Designing a nanobody against an archaeal DUF296 domain-containing protein

This site on an archaeal DUF296 domain-containing protein mixes many lysines and arginines with a few acidic residues and patches of aromatic and aliphatic carbon. A binder must cover the nonpolar surface without stripping water from charges that it cannot pair.

Target sequence: MRVEKCKSKFNVFFIRLDPGEEVITTLEKIAVENDIRFGFIFGIGAVKNVEIGYYTGKRYVRNRLYEFFEVTSLIGNISMLKDKPFVHCHITLGKESGEIIGGHLFKAEISYTMEIMIIATEQPILERKYDEKTKLNILS

Starting nanobody: QVQLVESGGGLVQAGGSLRLSCAASGSDISTYVIGWYRQAPGKQRELVAAIYRAGILKYADSVKGRFTLSRDNAKNTVYLQMNSLKPEDTAVYYCNVEDYPAYWGQGTQVTVSS

Backbone model:
Amino acid sequence: MRVEKCKSKFNVFFIRLDPGEEVITTLEKIAVENDIRFGFIFGIGAVKNVEIGYYTGKRYVRNRLYEFFEVTSLIGNISMLKDKPFVHCHITLGKESGEIIGGHLFKAEISYTMEIMIIATEQPILERKYDEKTKLNILS
Amino acid sequence: QVQLVESGGGLVQAGGSLRLSCAASGSDISTYVIGWYRQAPGKQRELVAAIYRAGILKYADSVKGRFTLSRDNAKNTVYLQMNSLKPEDTAVYYCNVEDYPAYWGQGTQVTVSS
Repeated sequence: MRVEKCKSKFNVFFIRLDPGEEVITTLEKIAVENDIRFGFIFGIGAVKNVEIGYYTGKRYVRNRLYEFFEVTSLIGNISMLKDKPFVHCHITLGKESGEIIGGHLFKAEISYTMEIMIIATEQPILERKYDEKTKLNILS
Repeated sequence: QVQLVESGGGLVQAGGSLRLSCAASGSDISTYVIGWYRQAPGKQRELVAAIYRAGILKYADSVKGRFTLSRDNAKNTVYLQMNSLKPEDTAVYYCNVEDYPAYWGQGTQVTVSS
């Protein structure tokens, strides 16, 4: 287990994404342009053309989904991976039926709108390092 | 599952140019953050350049202005154009996916003679 206390003020970003924008690439652009090295991401909205993943312990099983979805939660963080900001998100998606699916988010296109908040701080800076047991780059 | 293959290394005179390729198969390269790294004998592996999923580029200070990273989504390939090469650029060059388990392949050797 790893525990880090935040010792600095927070900057809060409110973001509205519009149709034609993509969730991950937009968050990545914001992180780089604003030098966000550590942050928490959450949001709600509507998306289509989604790719989500499930980690098996060795690889991701990726699912491409072409439906329209309600985003009932977007949750993630920004951390440093080898001197670069890295956006890591999981998403839950409501189908027209009301069924929920979700996973690791690879991409999602905005269908109608999406509202995202990033809570960012200058300290601590959490870095991801490769872990042999999980075979993932985990927060160190 | 994405697999990356490096190519384009070789022997070149100082001041010359090389173009390295990192070809992806199995997945869309644009959904990954791709980094080029190099390792000289007896030195630690270092980041040279990275292309973010949005196409944003980052370069190490030692290569800014000389190296250009680009991505061709139609060919599922990332390129590192290396100009004005110096002997200190001699290393094995690797490309890698930053998003999840990184597999370091054999790389491609770049040797710059004075």

All structures and binding effects here are computed rather than measured. Numbering is sequential along each chain and follows no antibody scheme. Replacements are always in the binder, in its framework or its binding loops (CDRs). Each mutant is made from and compared with the reference, the best design so far.

1. Problem: What does Val33Phe/Ala102Asp, in CDR1 and CDR3, do? Solution: Computed binding goes down. Val33 only grazes target Glu28 and Lys84, and Ala102 has no regular partner. The mutant cannot be placed reliably, so neither the added bulk nor the added charge can be singled out.

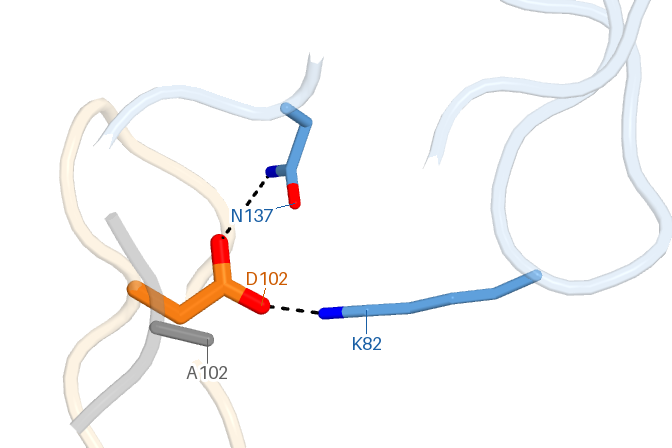
Ala102Asp near target Lys82 and Asn137, with the old side chain gray, the new one orange and target residues blue. Dashes in these pictures mark polar contacts in a single prediction; only those that persist from model to model count as bonds in the text.

2. Problem: How does Val33Trp/Lys58Arg, in CDR1 and CDR2, fare? Solution: It ranks worse, with no dependable bound structure. In the reference, binder Lys58 hydrogen-bonds to the backbone of target Asp83. Arginine may disturb that bond, or position 33 may lack room for a large ring.

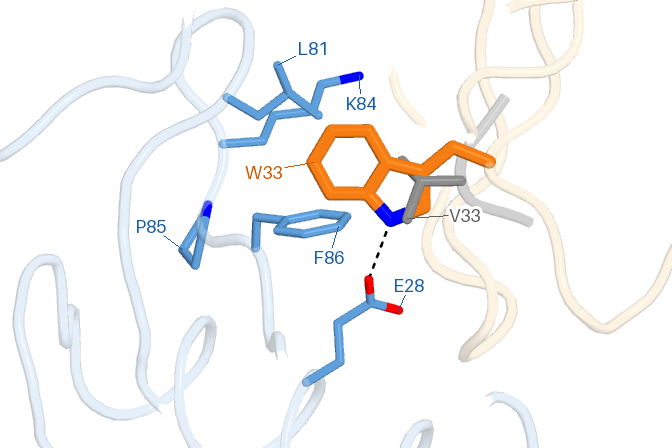
Val33Trp with target Glu28, Leu81, Lys84, Pro85 and Phe86.

3. Problem: What follows from Arg53Val in CDR2? Solution: Computed binding goes down sharply. Arg53 lies against target Ile24, forms a salt bridge and a backbone hydrogen bond with Glu28, and hydrogen-bonds to the Val87 backbone. Valine lacks both the reach and the charge, which probably explains why no convincing complex emerges.

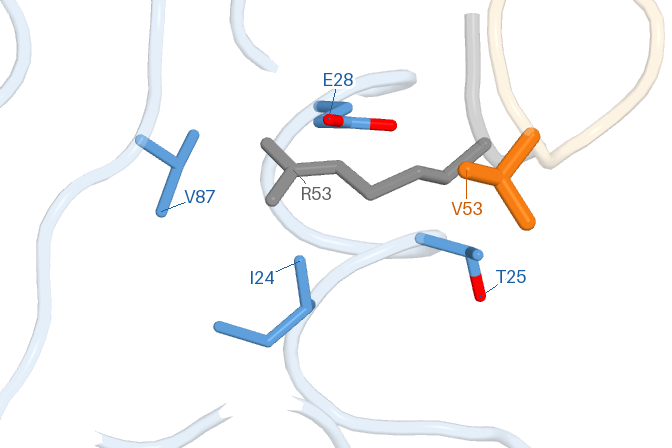
Arg53Val with target Ile24, Thr25, Glu28 and Val87.

4. Problem: How does an aromatic replacement there, Arg53Phe, compare? Solution: It ranks far worse, and its placement is uncertain. Phenylalanine offers bulk, but its ring cannot pair with target Glu28 or donate a hydrogen bond to Val87. Size alone appears insufficient.

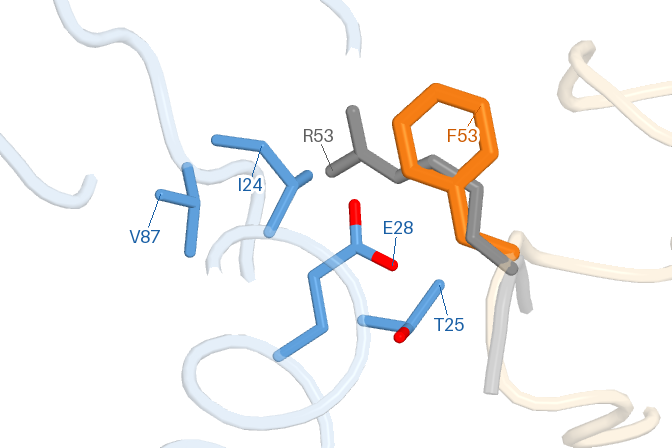
Arg53Phe with target Ile24, Thr25, Glu28 and Val87.

5. Problem: What is the effect of Thr31Leu/Ile56Leu, in CDR1 and CDR2? Solution: The pair is predicted to impair binding greatly. Thr31 hydrogen-bonds to target Arg62, while Ile56 rests on target Lys29 and Val32. Losing the hydroxyl or moving the branch point could matter, but there is no reliable structure to decide between them.

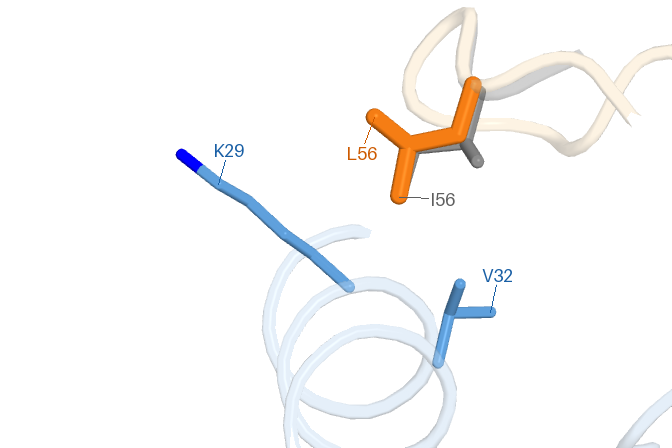
Ile56Leu with target Lys29 and Val32.

6. Problem: What happens with Glu98Arg in CDR3? Solution: Computed binding goes down steeply, and no clear binding mode remains. Glu98 forms salt bridges with target Lys82 and Lys84, so reversing its charge probably turns attraction into repulsion.

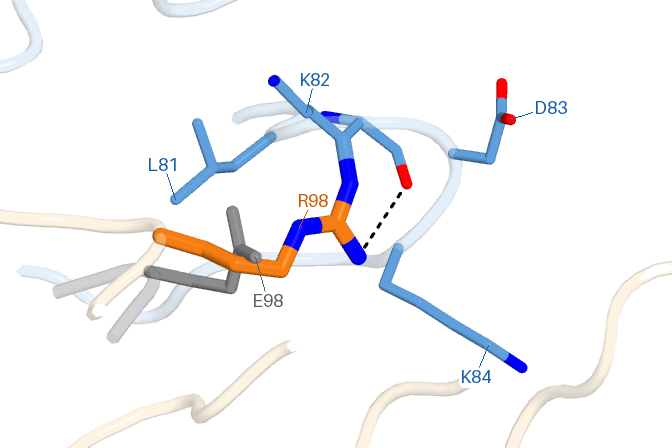
Glu98Arg with target Leu81, Lys82, Asp83 and Lys84.

7. Problem: Where does Arg53Asn, in CDR2, rank? Solution: It ranks far worse and yields no trustworthy complex. Asparagine can donate hydrogen bonds, but it is neutral and probably too short to link target Glu28 and Val87 as arginine does.

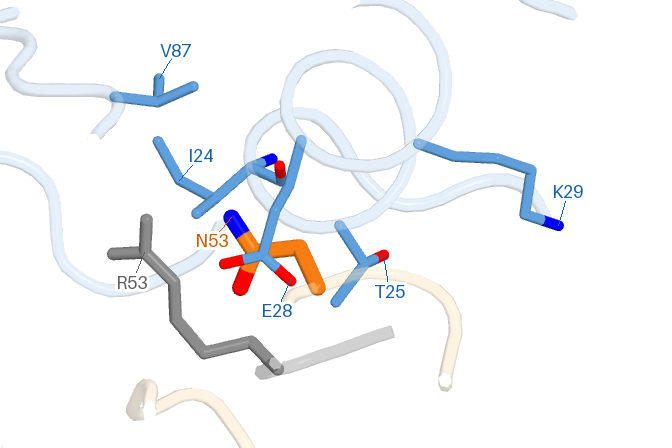
Arg53Asn laid onto the reference pose, with target Ile24, Glu28 and Val87.

8. Problem: What does Val33Ile/Arg53Thr, in CDR1 and CDR2, do? Solution: It is predicted to impair binding. Threonine cannot keep the salt bridge to target Glu28, a likely cost. The drop is smaller than with the single replacements of Arg53, but the uncertain structure does not show whether isoleucine compensates.

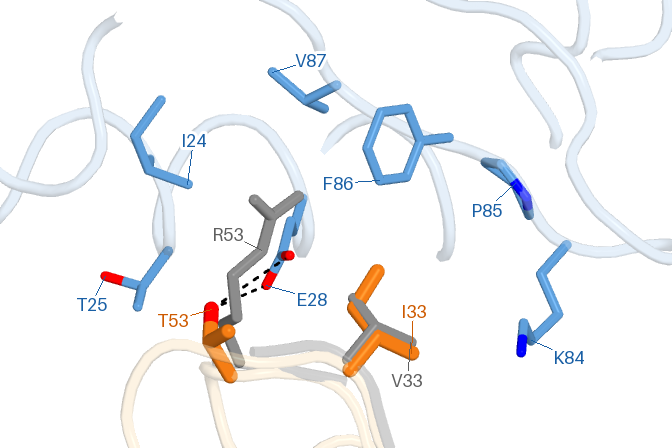
Val33Ile/Arg53Thr with target Ile24, Glu28, Lys84, Phe86 and Val87.

9. Problem: How does Ser27Phe/Pro101Tyr, in CDR1 and CDR3, fare? Solution: This mutant ranks far worse and has no well-defined placement. Ser27 only brushes target Arg62, whereas Pro101 sits against target Lys135 and Leu136. Removing proline may loosen the loop, or either new ring may crowd the interface.

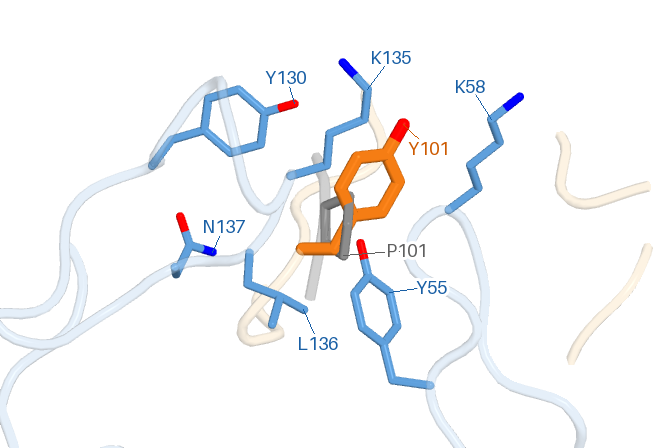
Pro101Tyr laid onto the reference pose, with target Tyr130, Lys135 and Leu136.

10. Problem: What follows from Asp99Tyr in CDR3? Solution: Computed binding goes up, and this mutant becomes the reference. Asp99 touches target Phe86. Tyrosine keeps that contact and reaches target Arg128 and Asn137, with backbone hydrogen bonding to the latter, so the larger side chain plausibly fills this patch better. Elsewhere, binder Asp28 gains a salt bridge to target Lys107 and binder Tyr52 bonds to the target Leu81 backbone, while some packing on target Val32, Lys82 and Lys84 is lost.

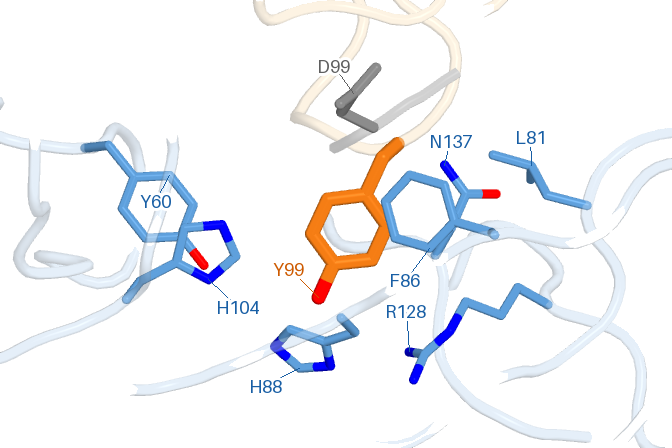
Asp99Tyr with target Tyr60, Phe86, Arg128 and Asn137.

11. Problem: What is the effect of Leu57Ile/Tyr99Asp, in CDR2 and CDR3? Solution: Computed binding goes down markedly, leaving no credible complex. The reversal removes the ring that meets target Phe86, Arg128 and Asn137. Yet this mutant is simply the starting design plus Leu57Ile, so the large drop suggests that isoleucine also has a cost, although Leu57 scarcely meets target Lys84.

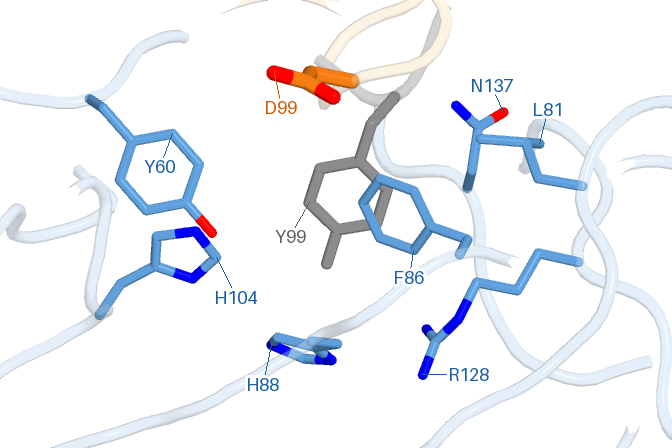
Tyr99Asp with target Tyr60, Phe86, Arg128 and Asn137.

12. Problem: Where does Lys58Leu/Tyr100His, in CDR2 and CDR3, rank? Solution: It ranks better, and both replacements carry forward. Leu58 gives up lysine's salt bridge to target Asp83 but still lies along Lys82, Asp83 and Lys84, where the lysines' carbon stems may suit it. His100 keeps tyrosine's contact with target Tyr60 and gains Leu136, while losing Phe106 and a hydrogen bond to His104. Binder Tyr37 also gains a hydrogen bond to target Lys82. Neither replacement can be credited alone.

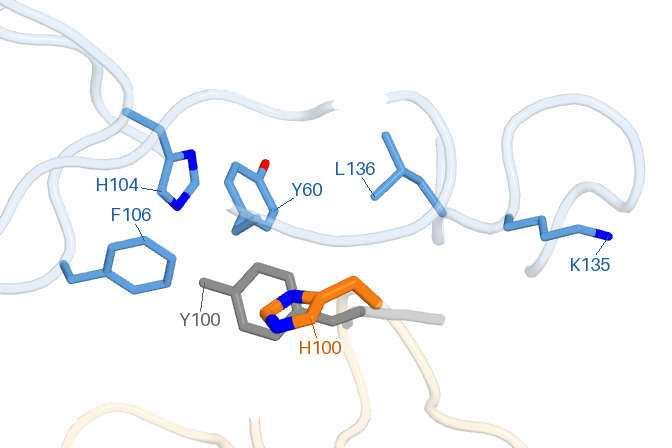
Tyr100His with target Tyr60, His104, Phe106 and Leu136.

13. Problem: What happens with Ser30Asp/Pro101Gly, in CDR1 and CDR3? Solution: Computed binding is about unchanged, so the reference stays. Position 30, previously without a steady partner, gains a salt bridge to target Lys107. Glycine, however, only skims target Tyr130, against which proline packs. The gain and loss may cancel.

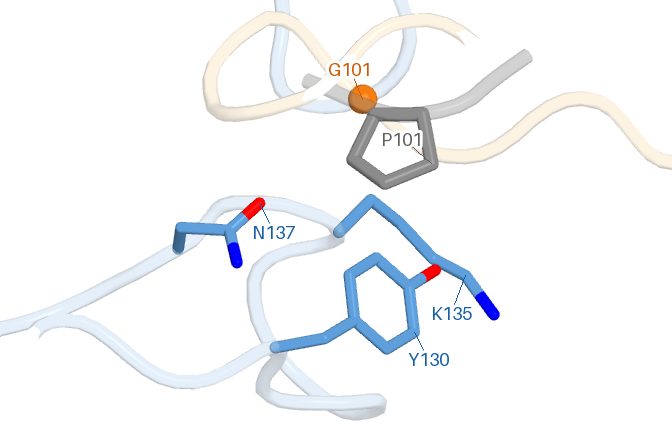
Pro101Gly with target Tyr130, Lys135 and Asn137.

14. Problem: How does Ile56Val/Tyr99Asp, in CDR2 and CDR3, fare? Solution: The pair is predicted to improve binding and gives the new reference. Val56 retains isoleucine's contacts with target Val32 and Lys84 but leaves Glu28. Asp99 surrenders tyrosine's broad contacts, including target Phe86, His88 and Asn137, but stays against Tyr60 and forms a salt bridge with Arg62. Binder Glu98 now meets target Phe86, and binder His100 bonds to the target Tyr60 backbone. Since mutant 11 contains the same reversal, the value of aspartate probably depends on the surrounding sequence, though its share here is not isolated.

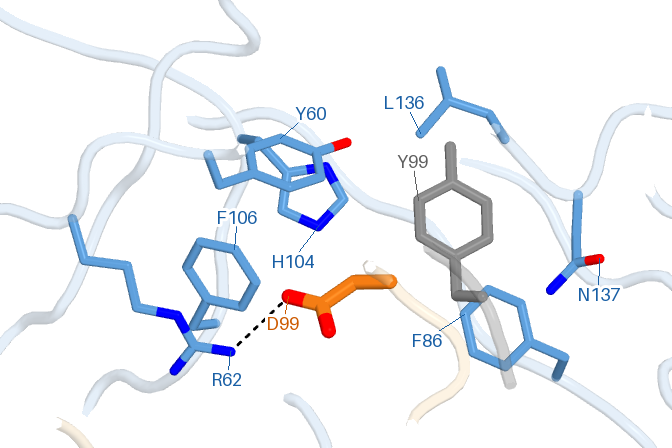
Tyr99Asp with target Tyr60, Arg62, Phe86 and Asn137.

15. Problem: What does Ala50Tyr in CDR2 do? Solution: It ranks worse. Alanine hardly reaches target Lys82, while tyrosine presses against target Lys84. The binder shifts, however, and its Asp28 loses salt bridges to target Arg64 and Lys107. These losses apparently outweigh the new contacts, including those of binder Tyr37.

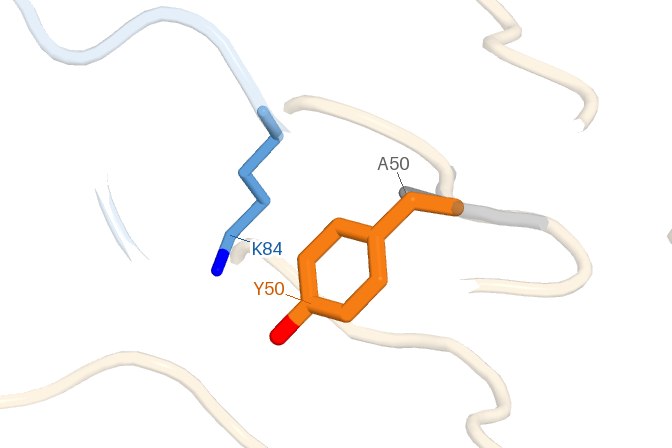
Ala50Tyr beside target Lys84, with the old binder laid onto the new pose.

16. Problem: What follows from Thr31Val/Glu98Trp, in CDR1 and CDR3? Solution: Computed binding goes down sharply, with no reliable placement. Valine lacks threonine's hydroxyl, the likely partner in its hydrogen bond to target Arg62. Glu98 fits against target Leu81 and Phe86, where tryptophan may be too large. Either change could be responsible.

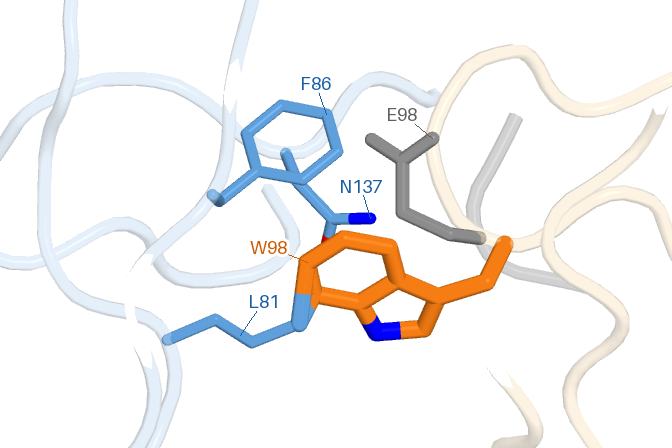
Glu98Trp with target Leu81, Phe86 and Asn137.

17. Problem: Where does Arg53Phe/Ala102Leu, in CDR2 and CDR3, rank? Solution: It ranks far worse, and the bound arrangement is unclear. Losing arginine's bonds to target Glu28 and Val87 probably suffices, given mutant 4. The effect of leucine, where Ala102 sits against target Tyr130 and Lys135, cannot be separated.

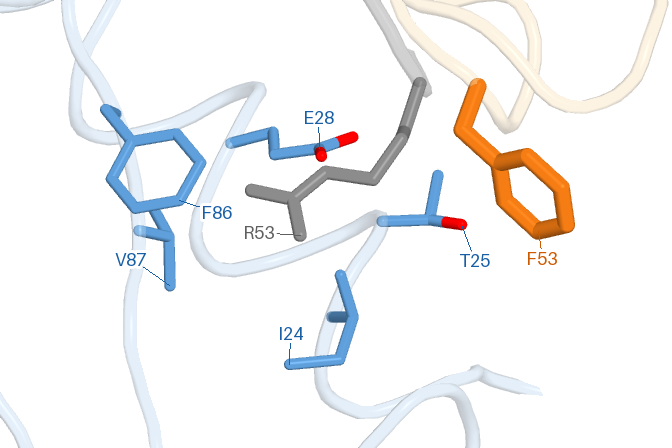
Arg53Phe with target Ile24, Glu28, Phe86 and Val87.

The best design is mutant 14, which carries Ile56Val/Lys58Leu/Tyr100His, with position 99 back at aspartate. It ranks far better than the start, and its interface is predicted with moderate confidence.

Final sequence: QVQLVESGGGLVQAGGSLRLSCAASGSDISTYVIGWYRQAPGKQRELVAAIYRAGVLLYADSVKGRFTLSRDNAKNTVYLQMNSLKPEDTAVYYCNVEDHPAYWGQGTQVTVSS

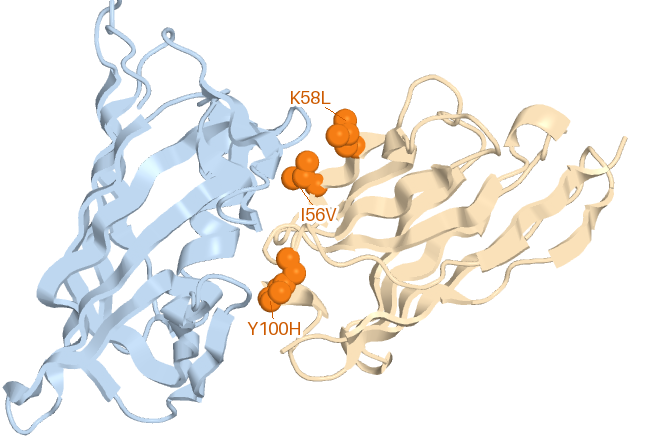
The final complex, with the target pale blue, the binder pale orange and side chains that differ from the start as orange spheres.

The predictions most clearly favor arginine at binder position 53, long and charged enough to engage both target Glu28 and the Val87 backbone. They also favor acidic or hydroxyl partners for the target's basic residues: binder Asp28 for Arg64 and Lys107, binder Thr31 and Asp99 for Arg62, and framework Tyr37 for Lys82. Tyrosine at 99 is an alternative that ranks better in the starting background.

Moderately sized side chains supply much of the modelled packing, although several are tested only in pairs. Val56 and Leu58 together cover target Val32, Lys82 and Lys84, and Glu98 lies against target Leu81 and Phe86. His100 meets target Tyr60, and Pro101 rests on target Tyr130, Lys135 and Leu136.

The predictions disfavor replacing Arg53, placing a positive charge at 98 and enlarging position 50 to tyrosine. Paired mutants suggest, less firmly, avoiding large rings at 33, 98 and 101 and keeping the hydroxyl at 31.